Scientist: What is the target?

Colleague: It is the aminomethyltransferase, or glycine cleavage system T protein, from Solirubrobacterales, possibly just one domain of it. The site spans several strands and adjoining loops, mixing hydrophobic and charged side chains.

Scientist: The binder is a nanobody, and numbering runs sequentially along each chain.

Target: MRAARAAGPAERLVPFVITGGGIARAGDPVVGGGEVTSGTHSPSLGVGIGMAYLPAGTARVGNRFEIDVRGRIRTAEVRTKPLYVRPEQPLA

Starting nanobody: EVQLVESGGGLVQAGGSLRLFCAASGFTVSSDYIAWLRQAPGKRREWVALIRPDGDTIYADSVKDRFTISRDNAKNTVSLQMNSLKPEDTAIYFCARFSTDEDPLWGQGTQVTVSS

A model of the two together, with the target as the first chain:
Amino acid sequence: MRAARAAGPAERLVPFVITGGGIARAGDPVVGGGEVTSGTHSPSLGVGIGMAYLPAGTARVGNRFEIDVRGRIRTAEVRTKPLYVRPEQPLA
Amino acid sequence: EVQLVESGGGLVQAGGSLRLFCAASGFTVSSDYIAWLRQAPGKRREWVALIRPDGDTIYADSVKDRFTISRDNAKNTVSLQMNSLKPEDTAIYFCARFSTDEDPLWGQGTQVTVSS
């Protein structure tokens, strides 16, 4: 698998966050089509983040998708740049 | 003992339809991700369809609008309705359970052959 691939009109390169823990790596398949191109843990966000090619129809901000990380599913969500985890609660 | 058993494969002419079934025992099909994957000769295994525990579904672009994954909780089965079949849909189709914390559980596979 090439480390980078040209996106055609049918695919878009999008940033994502992992919502259920874990880290994806380049080359990990996206369920339904696509592939992770980069992935790491974000110490400032406290979650896994990365970039992936997704089919254009699923590349909408807020869409949930699953990544196959060596047989284990990790749930991800399409985001915009810069990558942020929405604050869950303000300070009381 | 947990298992998945596929059935419903066979030979069908292009443009035809076929329905695959995946029967689960030892666990409840709604508790994890259940998926269909396929492997054509000389190719890597690829995702076809997935149903999430909440019932939402995902399809590969190549089968979207032709294939439908469904879950029947009363029978503890997942099915794949395949319409408008093409020769390129020829493959061994596997049912599988995926989770976040355990290795996948695979069925033995069922052959689907689409003649032109």
């Amino acid at each position: 698998m090439r480390a980078a691939r040209a996106a055609g009109p049918a695919e878009r390169l999008v940033p994502f966050v992992i919502t259920g823990g874990g880290i994806a790596r380049a080359g990990d398949p996206v369920v339904g089509g696509g592939e992770v191109t980069s992935g790491t843990h974000s110490p400032s966000l406290g979650v896994g983040i990365g970039m992936a090619y997704l089919p254009a129809g699923t590349a909408r901000v807020g869409n949930r998708f699953e990544i196959d990380v060596r047989g284990r599913i990790r749930t991800a969500e399409v985001r915009t740049k810069p990558l942020y985890v929405r604050p869950e609660q303000p300070l009381a | 003992e947990v298992q998945l058993v596929e059935s419903g494969g066979g030979l069908v002419q292009a443009g035809g339809s076929l329905r695959l079934f995946c029967a689960a025992s030892g666990f409840t099909v709604s508790s994890d991700y259940i998926a269909w994957l396929r492997q054509a000769p000389g190719k890597r295994r690829e995702w076809v369809a997935l149903i999430r525990p909440d019932g939402d579904t995902i399809y590969a672009d190549s089968v979207k609008d032709r294939f439908t994954i469904s879950r029947d909780n009363a029978k503890n089965t997942v099915s794949l309705q395949m319409n408008s079949l093409k020769p390129e849909d020829t493959a061994i189709y596997f049912c599988a359970r995926f989770s976040t914390d355990e290795d996948p559980l695979w069925g033995q596979g069922t052959q689907v052959t689409v003649s032109s």

How do they meet?

Colleague: All structures and outcomes here are computer predictions, not measurements. The binder's CDR3 makes backbone hydrogen bonds along target R72, I73 and R74, while its W47, L50 and I58 cover target V31.

Scientist: The first round swaps R to K at position 52, I to V at 58 and F to Y at 98. What happens?

Colleague: The modelled interface improves, making this the running best. Binder Y98 keeps the contacts with target G71 and I73 and adds a hydrogen bond to D68, as does binder W47. K52 retains the salt bridge to target E66 without the old arginine's proximity to like-charged R64. V58 still meets target V31, though binder Y33 loses E66. No single swap can take the credit.

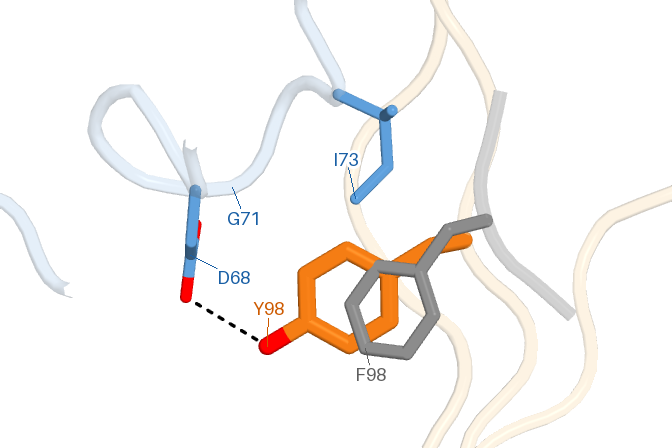
F to Y at 98 beside target D68, G71 and I73, with the old side chain gray, the new orange and the target blue. Only one of the repeated predictions is pictured each time, with dashes for its possible hydrogen bonds; the discussion ignores those that don't recur across predictions.

Scientist: What about L to H at 50, S to T at 99 and D to Y at 101?

Colleague: Predicted affinity falls sharply, with no reliable placement of the binder. L50 covered target V31, S99 bonded to I73 through its backbone, and D101 only grazed R72. Polar histidine may suit V31 poorly, but the swaps are confounded.

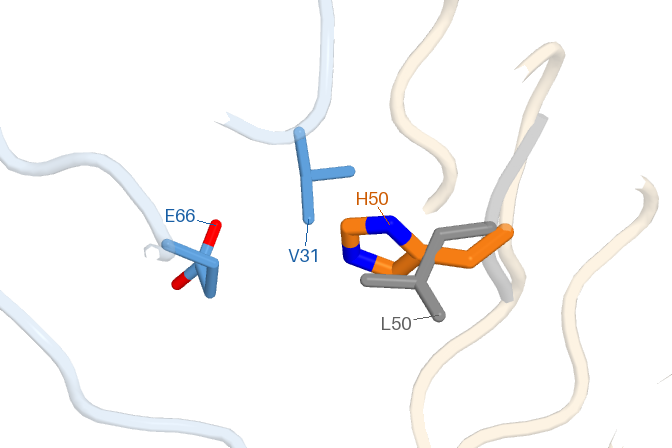
L to H at 50, overlaid on the earlier pose, with target V31 and E66.

Scientist: And Y to I at 98 alone?

Colleague: The modelled interaction gets much weaker. Isoleucine still touches target I73 but loses G71 and D68, hydrogen bond included. The ring's reach and its hydroxyl probably both contribute.

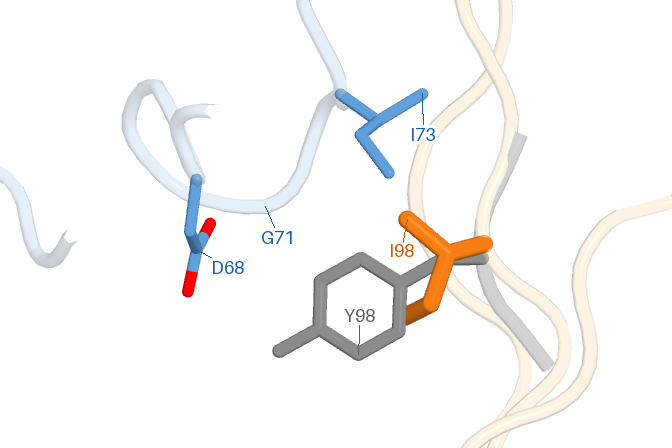
Y to I at 98, with target D68, G71 and I73.

Scientist: Next come L to G at 50, Y to N at 98 and P to L at 104.

Colleague: The modelled interface deteriorates badly, leaving the pose uncertain. Glycine removes the side chain covering target V31, asparagine lacks the ring that met I73, and leucine might crowd G71, where proline sat.

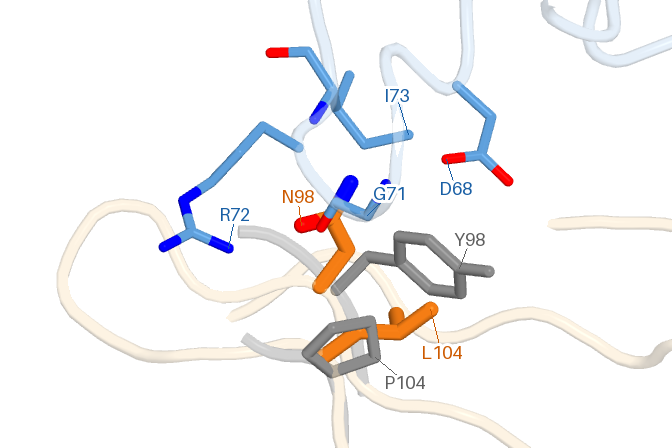
Y to N at 98 and P to L at 104, overlaid on the earlier pose, with target D68 and G71 to I73.

Scientist: How about Y to F at 33, S to N at 99 and P to I at 104?

Colleague: These are expected to reduce affinity greatly, and no dependable pose emerges. Binder Y33 and S99 both engaged target I73, and P104 lay against G71. Those contacts don't identify the culprit.

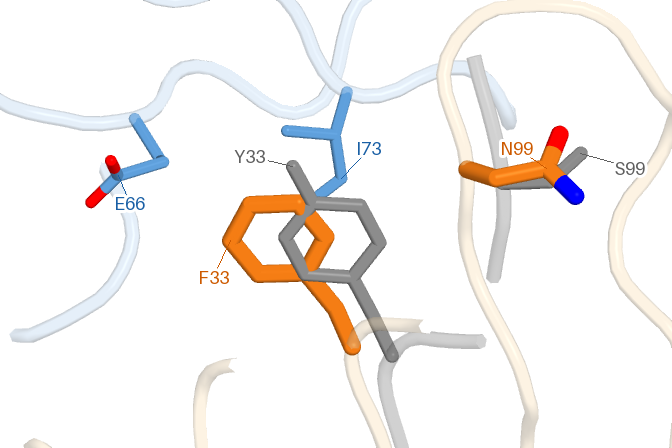
S to N at 99 and Y to F at 33, with target E66 and I73.

Scientist: What does L to E at 50 do?

Colleague: It makes the modelled interaction far weaker, with no trustworthy pose. Leucine gave target V31 a hydrophobic partner. Glutamate would put a charge there, near acidic E66, which plausibly explains the loss.

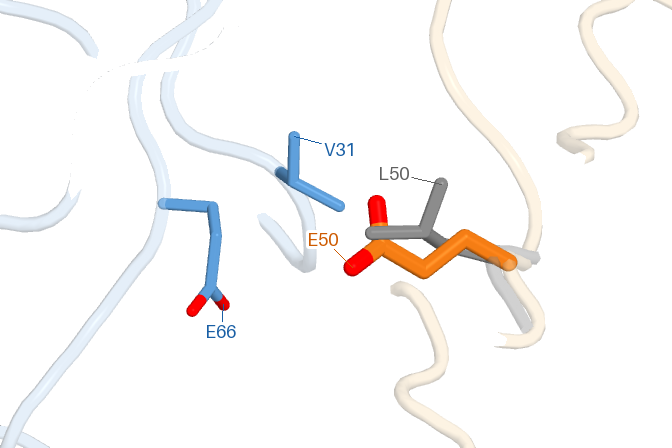
L to E at 50, overlaid on the earlier pose, with target V31 and E66.

Scientist: Take Y to F at 98, S to L at 99 and D to I at 103.

Colleague: Predicted affinity drops steeply, and the binder's position is unresolved. The swaps remove the hydroxyl that bonded to target D68 and the charge that paired with R72, and add bulk by I73. The starting design accommodated F98, so that swap seems an incomplete explanation.

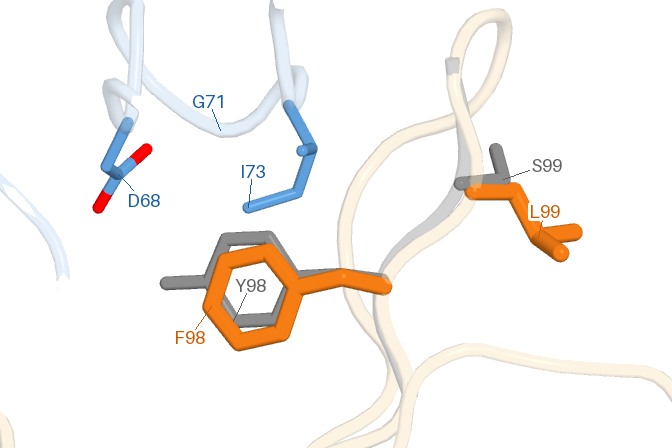
Y to F at 98 and S to L at 99, with target D68, G71 and I73.

Scientist: And Y to G at 33, T to R at 100 and E to D at 102?

Colleague: The modelled interface is much worse, without a convincing pose. Glycine gives up the ring against target I73. Binder T100 and E102 made backbone hydrogen bonds to R74 and R72, and an arginine near those positive residues might be repelled.

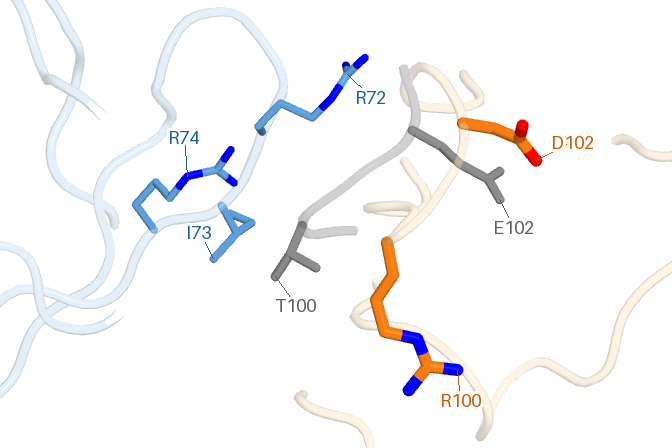
T to R at 100 and E to D at 102, overlaid on the earlier pose, with target R72 to R74.

Scientist: Suppose we take Y to R at 33, Y to F at 98 and T to S at 100?

Colleague: A large reduction in affinity is expected, and the pose is doubtful. A charge replaces the ring beside hydrophobic target I73, and the hydroxyl facing D68 disappears. Whether serine preserves the bond to R74 is unknown.

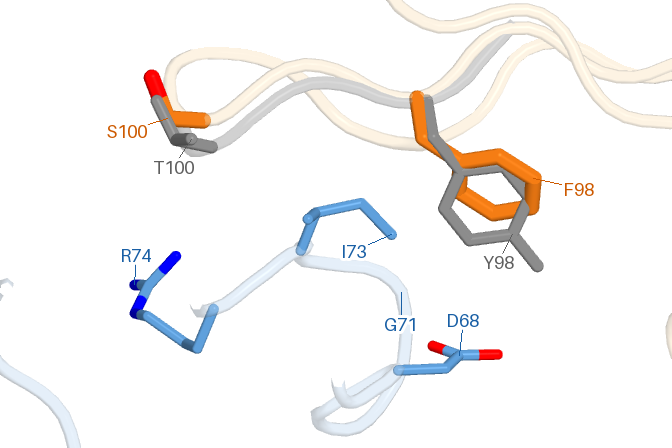
Y to F at 98 and T to S at 100, overlaid on the earlier pose, with target D68, I73 and R74.

Scientist: What about just Y to N at 33?

Colleague: The modelled interaction weakens greatly. Asparagine hardly reaches target I73. Binder S99 also loses its backbone bond to I73, and T100 switches from R74 to R72. I infer that the tyrosine helps keep CDR3 aligned.

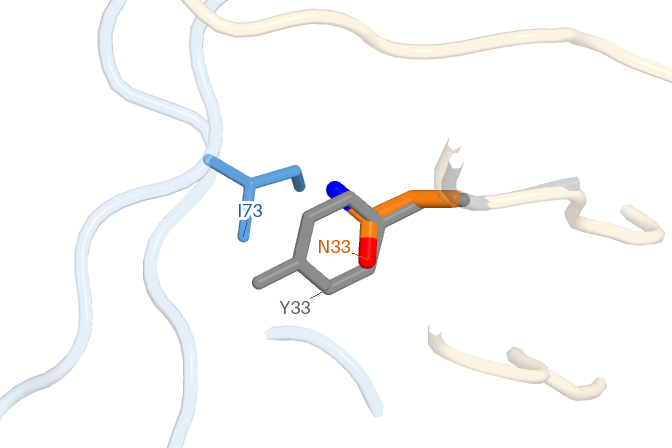
Y to N at 33, with target I73.

Scientist: Now Y to S at 98, T to S at 100 and D to H at 103?

Colleague: The modelled interface deteriorates severely, and no pose is credible. S98 is probably too short to span target D68, G71 and I73, and H103 lacks the negative charge that paired with R72. The effect at 100, by R74, can't be separated.

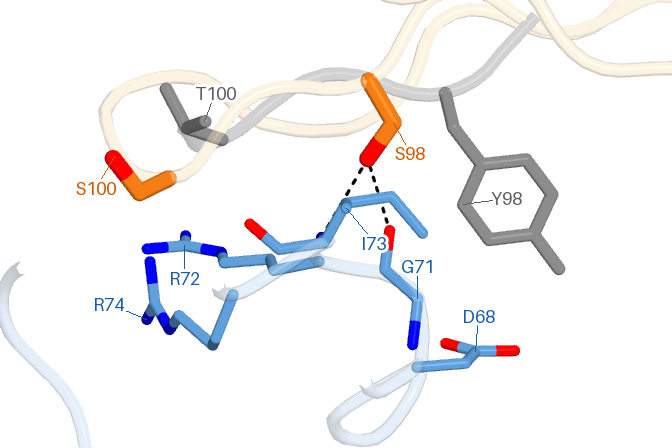
Y to S at 98 and T to S at 100, with target D68 and G71 to R74.

Scientist: This round has Y to F at 33, K to T at 52 and S to R at 99.

Colleague: Predicted binding is far weaker, with the arrangement left unclear. Threonine cannot replace lysine's salt bridge to target E66, and arginine may crowd the backbone pairing with I73. F33, which faced I73 as tyrosine, again isn't tested alone.

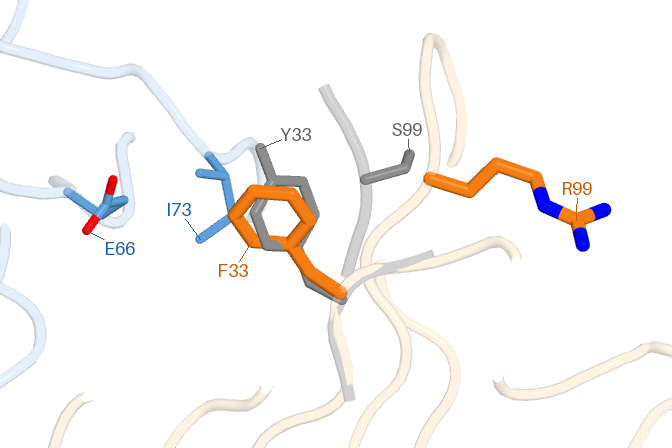
Y to F at 33 and S to R at 99, overlaid on the earlier pose, with target E66 and I73.

Scientist: What about D to V at 101, E to R at 102 and P to A at 104?

Colleague: They are expected to enhance affinity, and become the running best. A104 forms a backbone hydrogen bond with target G71, perhaps because alanine has the amide hydrogen that proline lacks. V101 gains a backbone bond to R72, while R102 loses one and only brushes the target. Binder Y98 now touches R72 too, though W47 loses its bond to D68.

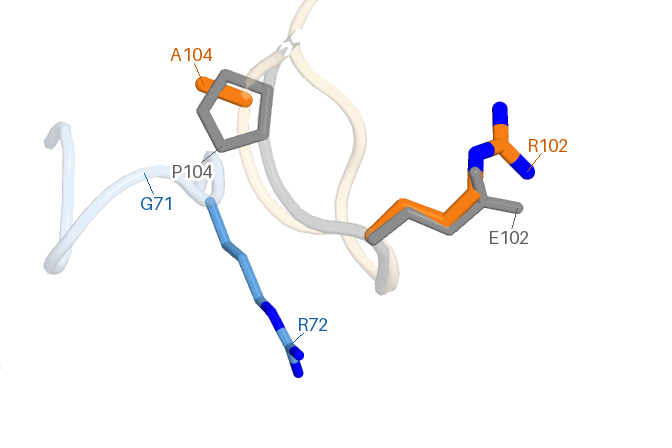
P to A at 104 and E to R at 102, with target G71 and R72.

Scientist: And V back to D at 101?

Colleague: Predicted affinity is essentially unchanged, so V101 stays. Both residues make the backbone bond to target R72, suggesting that the previous gain came from the swap at 102, at 104, or both.

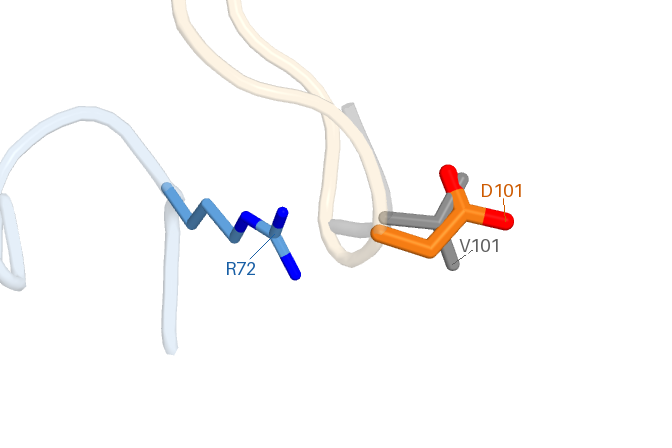
V to D at 101, with target R72.

Scientist: What does S to P at 99 do?

Colleague: The modelled interface deteriorates drastically, with no settled pose. Serine paired backbone to backbone with target I73. Proline restricts the chain and cannot donate a backbone hydrogen bond, which probably disrupts that pairing.

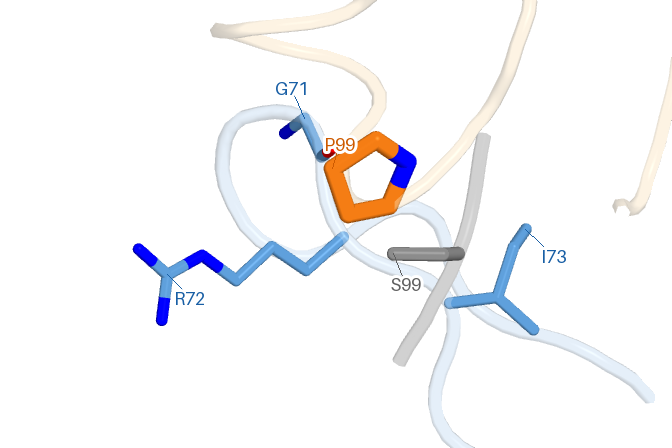
S to P at 99, overlaid on the earlier pose, with target G71 to I73.

Scientist: And Y to R at 98, S to R at 99 and A to L at 104?

Colleague: The modelled interaction becomes much weaker, and the placement is unreliable. The ring bridging target D68 and I73 is gone, two positive charges arrive near R72 and R74, and leucine may disturb the bond to G71.

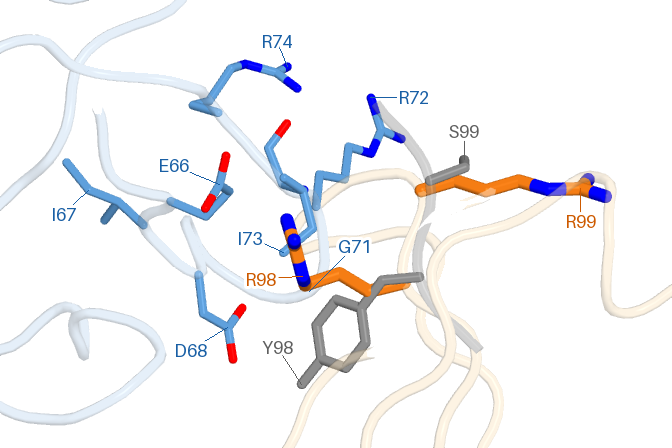
Y to R at 98 and S to R at 99, overlaid on the earlier pose, with target D68 and G71 to R74.

Scientist: How about Y to H at 59?

Colleague: The modelled interface improves, giving a new running best. Either residue only skims target G32, so direct contact doesn't explain it. The effect may be indirect: binder D61 gains a backbone bond to G32, W47 regains its bond to D68, and K52 adds contact with E66.

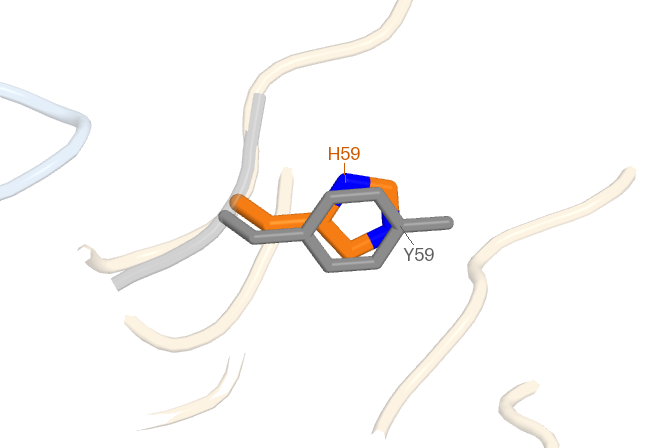
Y to H at 59, with no target residue close enough to draw.

Scientist: Which design is best overall?

Colleague: That one, combining K52, V58, H59, Y98, V101, R102 and A104. Its predicted binding is far stronger than the start's, with moderate confidence in the interface.

Final nanobody: EVQLVESGGGLVQAGGSLRLFCAASGFTVSSDYIAWLRQAPGKRREWVALIKPDGDTVHADSVKDRFTISRDNAKNTVSLQMNSLKPEDTAIYFCARYSTVRDALWGQGTQVTVSS

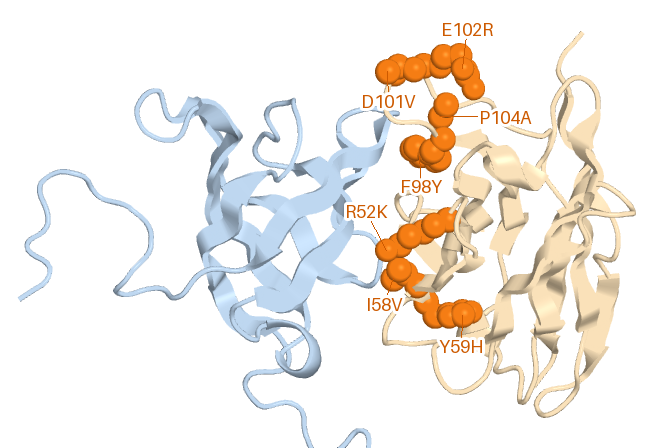
The final complex, target pale blue and binder pale orange, with changed side chains as orange spheres.

Scientist: So what does this target want?

Colleague: The predictions favor tyrosines at binder positions 33 and 98 against target I73, with Y98 also bonding to D68, and hydrophobic W47, L50 and V58 over target V31. They favor a CDR3 backbone free to bond along target G71 to R74, with small S99 and A104, while 101 accepts valine or aspartate. Histidine is preferred to tyrosine at 59. Binder K52, D103 and R44 pair with target E66, R72 and E35, though none is tested alone. Single swaps argue against glutamate at 50, proline at 99, asparagine at 33 and isoleucine at 98.